# Fitting a minibinder to a DUF669 protein, swap by swap

The surface this binder covers is built mostly from beta strands. It offers exposed backbone for hydrogen bonding, a patch of aromatic and aliphatic side chains, and a scattering of charged residues. It belongs to a DUF669 domain-containing protein from Candidatus Altiarchaeales archaeon WOR_SM1_86-2.

Target sequence: MDLGFEQLLAEHQQEFSEAEVFDNWMPPVGTYVVSITKFDSGQGSKNDMNLLWWKPTCMIEDVQLEINGKTFTIFYSTKACGIFKGAARVISEDATLNDIVEAHKVFEKSVGIVAEVEILITVAKNGKEYKNCYFRRILKTTASSADVDQAPVEGQAVEAPVDAPLPEPVEAPPVV

The binder has 64 residues, arranged as one strand and three helices.

Starting sequence: QYYFNFGGKPPEEALRIFEEVVQDKLDDPDLTVDDAVDRLHDKFGAEASYNQLLAGFFFLLERQ

A model of the two together, with the target as the first chain:
Amino acid sequence: MDLGFEQLLAEHQQEFSEAEVFDNWMPPVGTYVVSITKFDSGQGSKNDMNLLWWKPTCMIEDVQLEINGKTFTIFYSTKACGIFKGAARVISEDATLNDIVEAHKVFEKSVGIVAEVEILITVAKNGKEYKNCYFRRILKTTASSADVDQAPVEGQAVEAPVDAPLPEPVEAPPVV
Amino acid sequence: QYYFNFGGKPPEEALRIFEEVVQDKLDDPDLTVDDAVDRLHDKFGAEASYNQLLAGFFFLLERQ
Repeated sequence: MDLGFEQLLAEHQQEFSEAEVFDNWMPPVGTYVVSITKFDSGQGSKNDMNLLWWKPTCMIEDVQLEINGKTFTIFYSTKACGIFKGAARVISEDATLNDIVEAHKVFEKSVGIVAEVEILITVAKNGKEYKNCYFRRILKTTASSADVDQAPVEGQAVEAPVDAPLPEPVEAPPVV
Repeated sequence: QYYFNFGGKPPEEALRIFEEVVQDKLDDPDLTVDDAVDRLHDKFGAEASYNQLLAGFFFLLERQ
């Protein structure tokens, strides 16, 4: 290693450490196998944005894809709880889940789960199109699943996977 | 100061769009979060979810 080059790098360390990165990549529309590799949650600090949020990080698990191993985050919030509730129902394999504290705990234990997700463009109640990621079924769980048959999907519901009515939020329900 | 990868736009352009809408919210406390997200959606189209637009908006607003 050239010691002069390392010194030049060190001169930029403060600027580097202060730089902030926001990367909001999402795979193209399609169906993917992913693993949940990280889960974060929190609360907004602004009084006019009393927001609770959840952020699982997913990694693409398909060796035949060029994007294999690439990660993306899914963002859920209390502004649009329906998609979070649907995701929690799929991950827990409990189509009747209706308790937000339970949904949160489901995600706290979700690291290591392998799932099928579908990325779609859907039309919200306001007529606007949004690109969303929907959990569709679990392929690997943290529990002994050999004895239990769960139905993570609720028919062909393209708008809300668990029939929870989405209030008039601008968010897009699932569409297939 | 920020690297801001969003919606397939050059990072500098994406950041400028979000900063403008954040400033609109700061200038007008009666502007709703839904209105702010609608303004962002007008610029990014169907390349993002509502929650992704909200996350980017919140990311910058919290850092003001």

Each step applies a few swaps together to the best design so far. Every structure here, and every gain, loss or lack of change, is computed rather than measured.

## Step 1: N5K/G56W

N5K/G56W comes out far behind the starting design in the prediction. Binder N5 pairs its backbone with target F22 and N24 and hydrogen bonds to D23, while binder G56, in helix 3, only grazes F22. The variant cannot be placed reliably on the target. Tryptophan may be too bulky here, though the lysine could also be responsible.

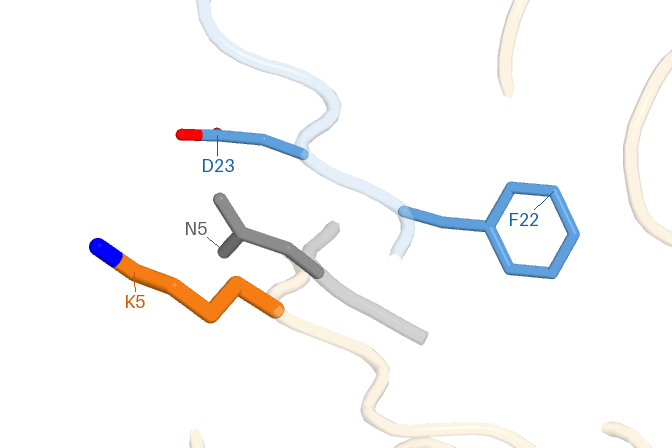
N5K near target F22 and D23, with the old side chain gray, the new one orange and target residues blue. Only one of the repeated predictions is pictured each time, with dashes for its possible hydrogen bonds; the discussion ignores those that don't recur across predictions.

## Step 2: Q52M/L54M

With Q52M/L54M, computed binding goes down. Both swaps sit in helix 3. Methionine 54 keeps leucine's contacts with target L51 and K79, whereas methionine 52 stays against target N24 but loses M26. New contacts with target E20 and K46 do not compensate, and the starting design stays.

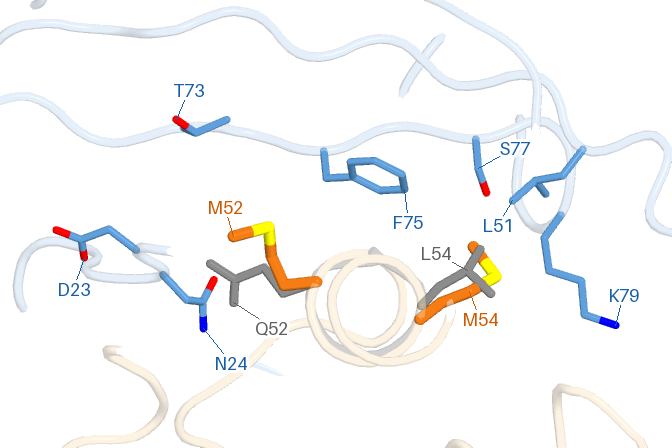
Q52M and L54M among target residues including N24, L51, F75 and K79.

## Step 3: A46F/G56V/E62H

A46F/G56V/E62H is expected to give a weaker binder. Phenylalanine keeps the binder loop against target I121 and E129, and valine now rests on target F22. Histidine still hydrogen bonds to target S45, but lacks glutamate's bonds to the S45 and K46 backbone. A backbone bond to target K131 and a salt bridge to E20 also disappear, so polar losses may outweigh the contacts gained.

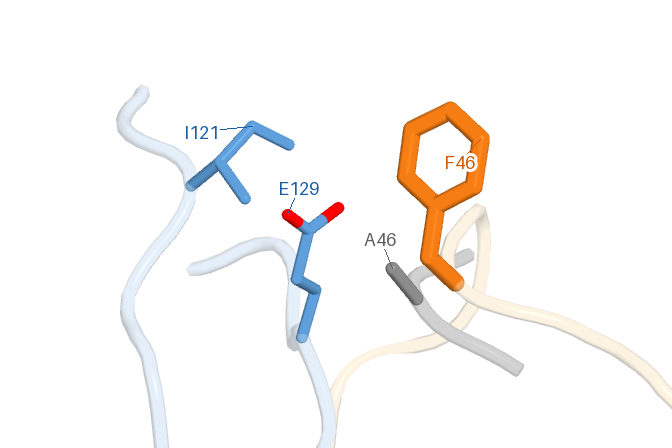
A46F beside target I121 and E129.

## Step 4: A46V/E47R/Y50N

A46V/E47R/Y50N is predicted to be severely damaging. Originally, binder A46 touches target I121 and E129, its loop neighbor E47 brushes target K131, and Y50 in helix 3 leans on target Y130. No dependable complex emerges afterward. Losing the aromatic ring, or bringing a positive charge near a lysine, could each contribute.

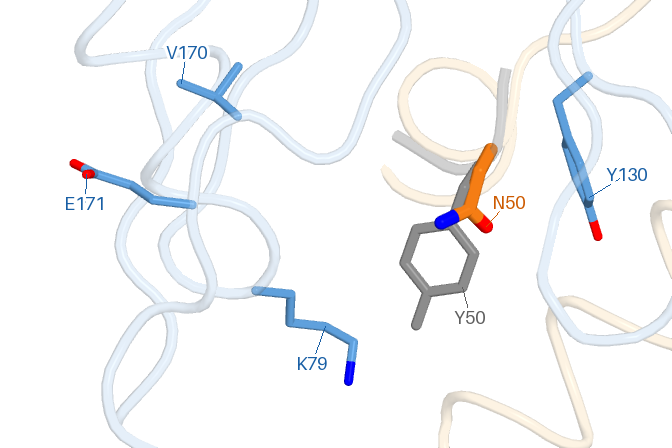
Y50N with target residues including K79 and Y130.

## Step 5: P11S/A46P/Q52N

Computed binding falls sharply with P11S/A46P/Q52N. Binder P11, in helix 1, has no steady target contact, but A46 does, and Q52 lies against target N24 and M26. The variant's position is too uncertain to read contacts from. Proline restricts the backbone and removes an amide hydrogen, so it might distort the loop at 46.

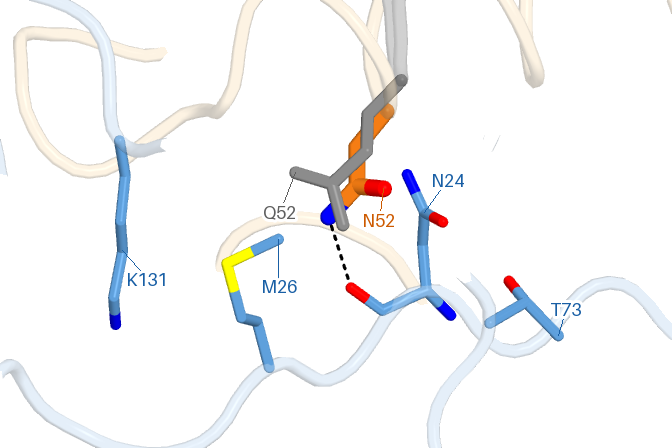
Q52N near target N24, M26, T73 and K131.

## Step 6: N5R/A55M

N5R/A55M comes out ahead in the prediction and becomes the best design so far. Arginine preserves the strand's backbone bonds to target F22 and N24, and replaces the hydrogen bond to D23 with a salt bridge. In helix 3, alanine reached only target F75, whereas methionine also reaches F22 and W53. Its long, flexible, nonpolar side chain plausibly suits this aromatic patch.

Binder G7 and Q52 gain hydrogen bonds to target N24, although binder D42 loses its salt bridge to target K128. Either swap, or both, could explain the gain.

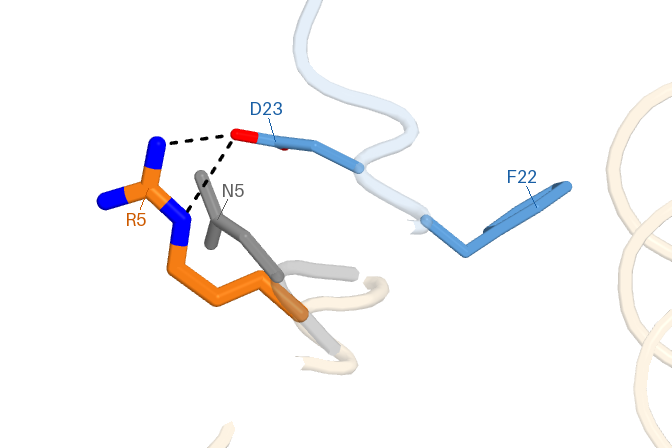
N5R beside target F22 and D23.

## Step 7: K25I/H41N/K43H

Adding K25I/H41N/K43H is predicted to be advantageous, and these swaps are carried forward too. Binder positions 25 and 43, in helices 1 and 2, have no steady target contact before or after. Asparagine 41 does what histidine did, touching target K128 and Y130 and bonding to the E129 backbone.

The differences appear elsewhere: binder D42 regains its salt bridge, binder E47 makes a backbone hydrogen bond to target N24, and binder M55 reaches target K55. The benefit may be indirect, since the swapped residues' own contacts do not explain it.

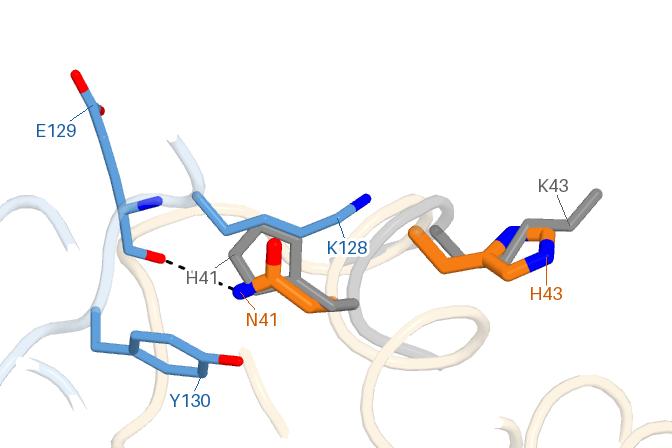
H41N and K43H with target K128, E129 and Y130.

## Step 8: Y3F/A46G/E47W

Y3F/A46G/E47W lands far behind the best design so far in the prediction. Beforehand, binder Y3 pairs with the target strand and touches V21, while binder A46 and E47 meet target I121 and N24, respectively. The variant has no reliable placement. A flexible glycine beside a bulky tryptophan may unsettle the loop.

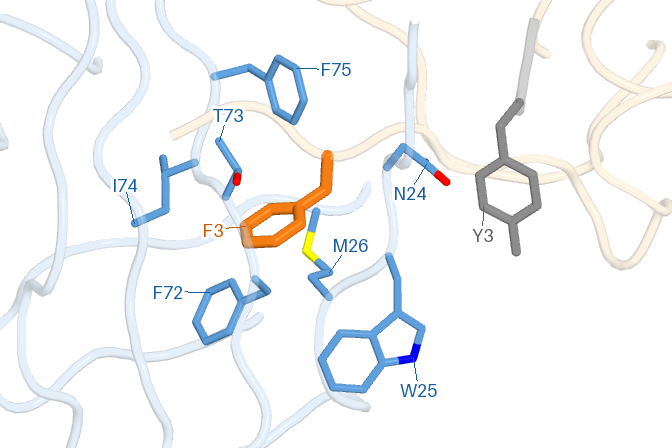
Y3F laid onto the earlier design's pose, with target residues including N24, W25, M26 and F75.

## Step 9: Y3L/E62Y

Y3L/E62Y is expected to make a much weaker binder. Leucine retains the strand's bonds to target E20 and F22 and its contact with V21. Tyrosine 62, late in helix 3, spreads across target G44, S45 and K46 but gives up glutamate's hydrogen bond to the S45 backbone. That bond may matter, though the modest contact changes hardly explain so large a drop.

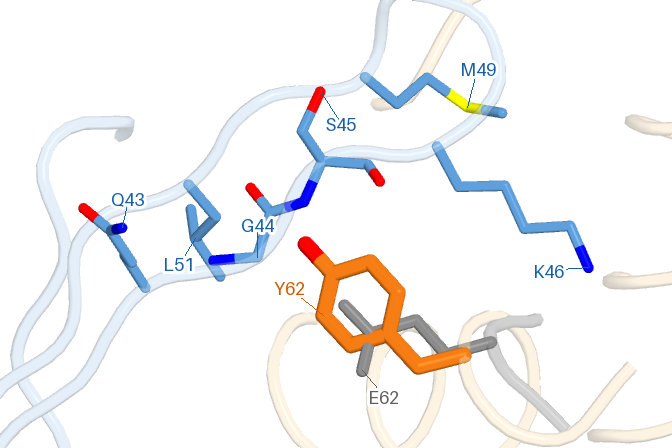
E62Y near target residues including G44, S45 and K46.

## Step 10: Y2F/N51Y/F58L

With Y2F/N51Y/F58L, computed binding drops steeply. Before the swaps, binder Y2 touches target E20, and binder F58 covers target M49 and L51. Binder N51, in helix 3, nestles against target F75 and Y76 and hydrogen bonds to S77 and the A80 backbone. Tyrosine may not fit that polar niche, but the new complex is too uncertain to tell.

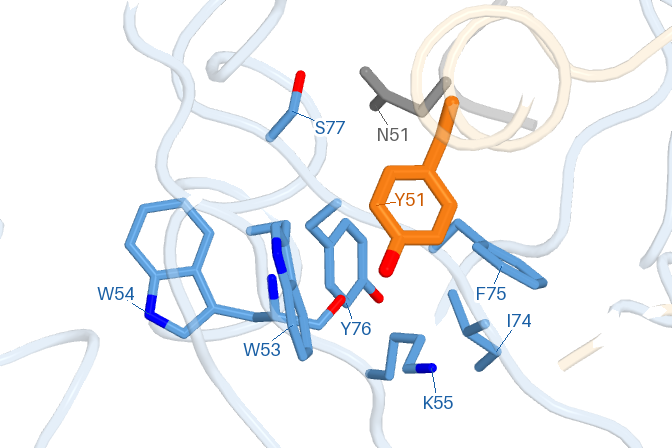
N51Y overlaid on the earlier design's pose, with target residues including W53, F75, Y76 and S77.

## Step 11: E47F/R63M

E47F/R63M is predicted to be damaging. Phenylalanine 47 only skims target N24 and K131, and the loop's backbone bond to N24 is gone. Methionine 63 still touches target E20 but, being uncharged, cannot keep arginine's salt bridge. Trading polar interactions for nonpolar side chains seems a poor exchange here.

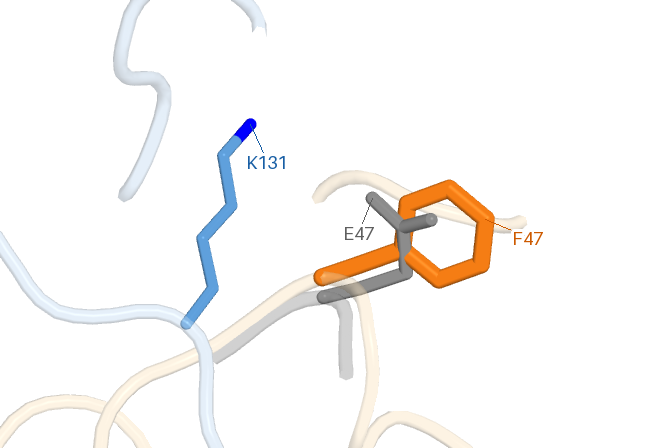
E47F beside target K131.

## Step 12: R5N/N41H

R5N/N41H, which restores two starting residues, comes out far behind in the prediction. Both positions keep their target partners, and asparagine 5 even hydrogen bonds to target D23. However, binder G7 and E47 lose their backbone bonds to target N24, and binder V33 leaves target M49. One or both swaps may shift how the wider interface settles.

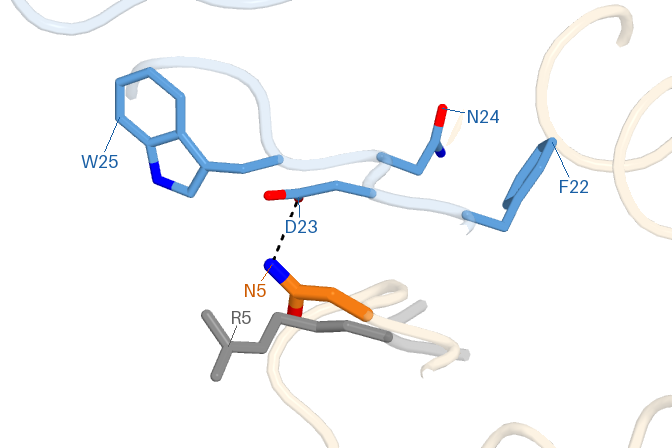
R5N alongside target F22, D23, N24 and W25.

## Step 13: L26N/S49R/F59Y

A far weaker binder is expected from L26N/S49R/F59Y. Binder L26, in helix 1, hardly reaches target N47. Loop residue S49 pairs its backbone with target K131, and F59 in helix 3 rests on target E20 and F22. No trustworthy arrangement is found for the variant. Arginine near a lysine could be unfavorable, as could a hydroxyl added to a packed ring.

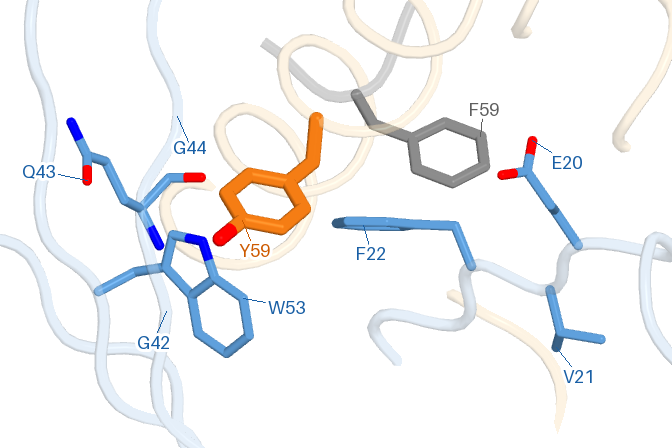
F59Y laid onto the earlier design's pose, with target residues including E20, F22 and W53.

## Step 14: M55S/Q64I

M55S/Q64I sends computed binding down a long way. Small, polar serine keeps target F22 and F75 but loses W53 and K55, probably leaving the patch underfilled. The binder's terminal residue, previously just brushing target K46, gains a backbone bond to it. Meanwhile, binder G7 and E47 lose their bonds to target N24.

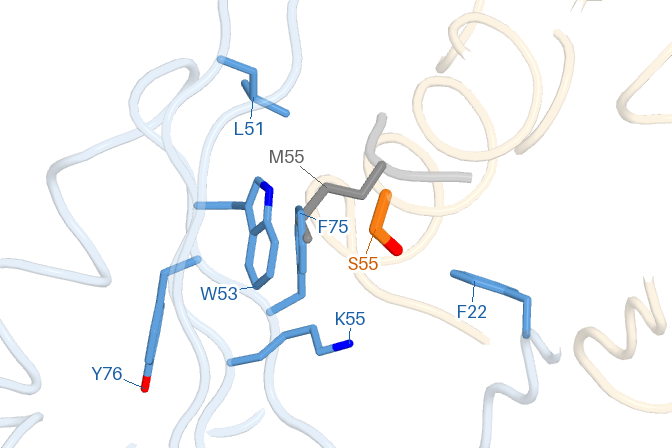
M55S among target residues including F22, W53, K55 and F75.

## Step 15: V33T/Y50K

V33T/Y50K is predicted to be highly damaging. Binder V33, in helix 2, meets target M49, and binder Y50 lies against target K79, A80 and Y130. The variant cannot be positioned with confidence. Both swaps make packing residues more polar, and the new lysine might be repelled by target K79.

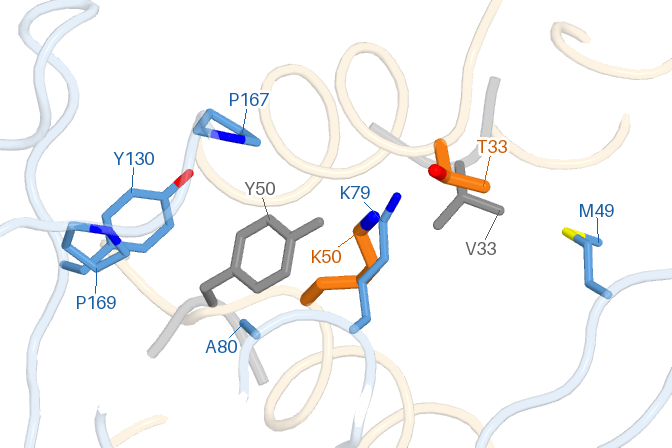
Y50K and V33T overlaid on the earlier design's pose, with target residues including M49, K79, A80 and Y130.

## Step 16: D35E/M55A

D35E/M55A comes out behind in the prediction. Neither acid at binder position 35, in helix 2, steadily contacts the target. Alanine 55, like serine, touches target F22 and F75 but falls short of W53 and K55. Lost packing is a plausible cause, although neither swap is tested alone.

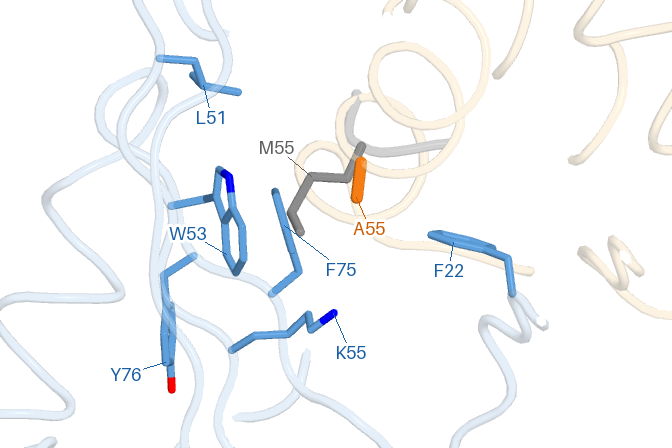
M55A with target residues including F22, W53, K55 and F75.

## What this target wants

The best design overall carries N5R/A55M from step 6 and K25I/H41N/K43H from step 7. It comes out far ahead of the start in the prediction, with a confidently modelled interface.

Final sequence: QYYFRFGGKPPEEALRIFEEVVQDILDDPDLTVDDAVDRLNDHFGAEASYNQLLMGFFFLLERQ

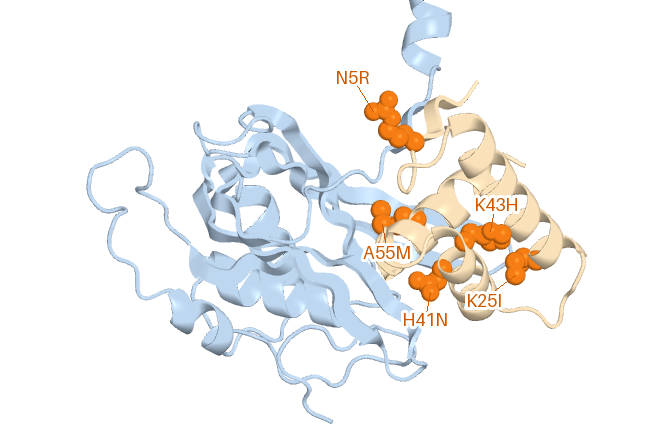
The final complex, with the target pale blue, the binder pale orange and side chains that differ from the start as orange spheres.

Because the swaps always come in groups, preferences at single positions are inferences. The predictions favor a foundation of backbone hydrogen bonds: binder positions 3 and 5 pair with target E20, F22 and N24, positions 7 and 47 bond to N24, and positions 48 and 49 pair with K131.

Helix 3 supplies much of the packing. The favored design has a long nonpolar side chain at 55, reaching target F22, W53 and F75, with aromatic rings at 50, 58 and 59 and hydrogen-bonding amides at 51 and 52. Around them, the predictions favor complementary polar groups: arginines at 5 and 63 facing target D23 and E20, aspartates at 34 and 42 facing target K79 and K128, and asparagine 41 and glutamate 62 bonding to target backbone.

The changes to avoid are those that recur in variants with lower computed binding: shrinking binder position 55, removing the ring at 50, putting a ring in place of glutamate 62, and altering the loop at 46 and 47.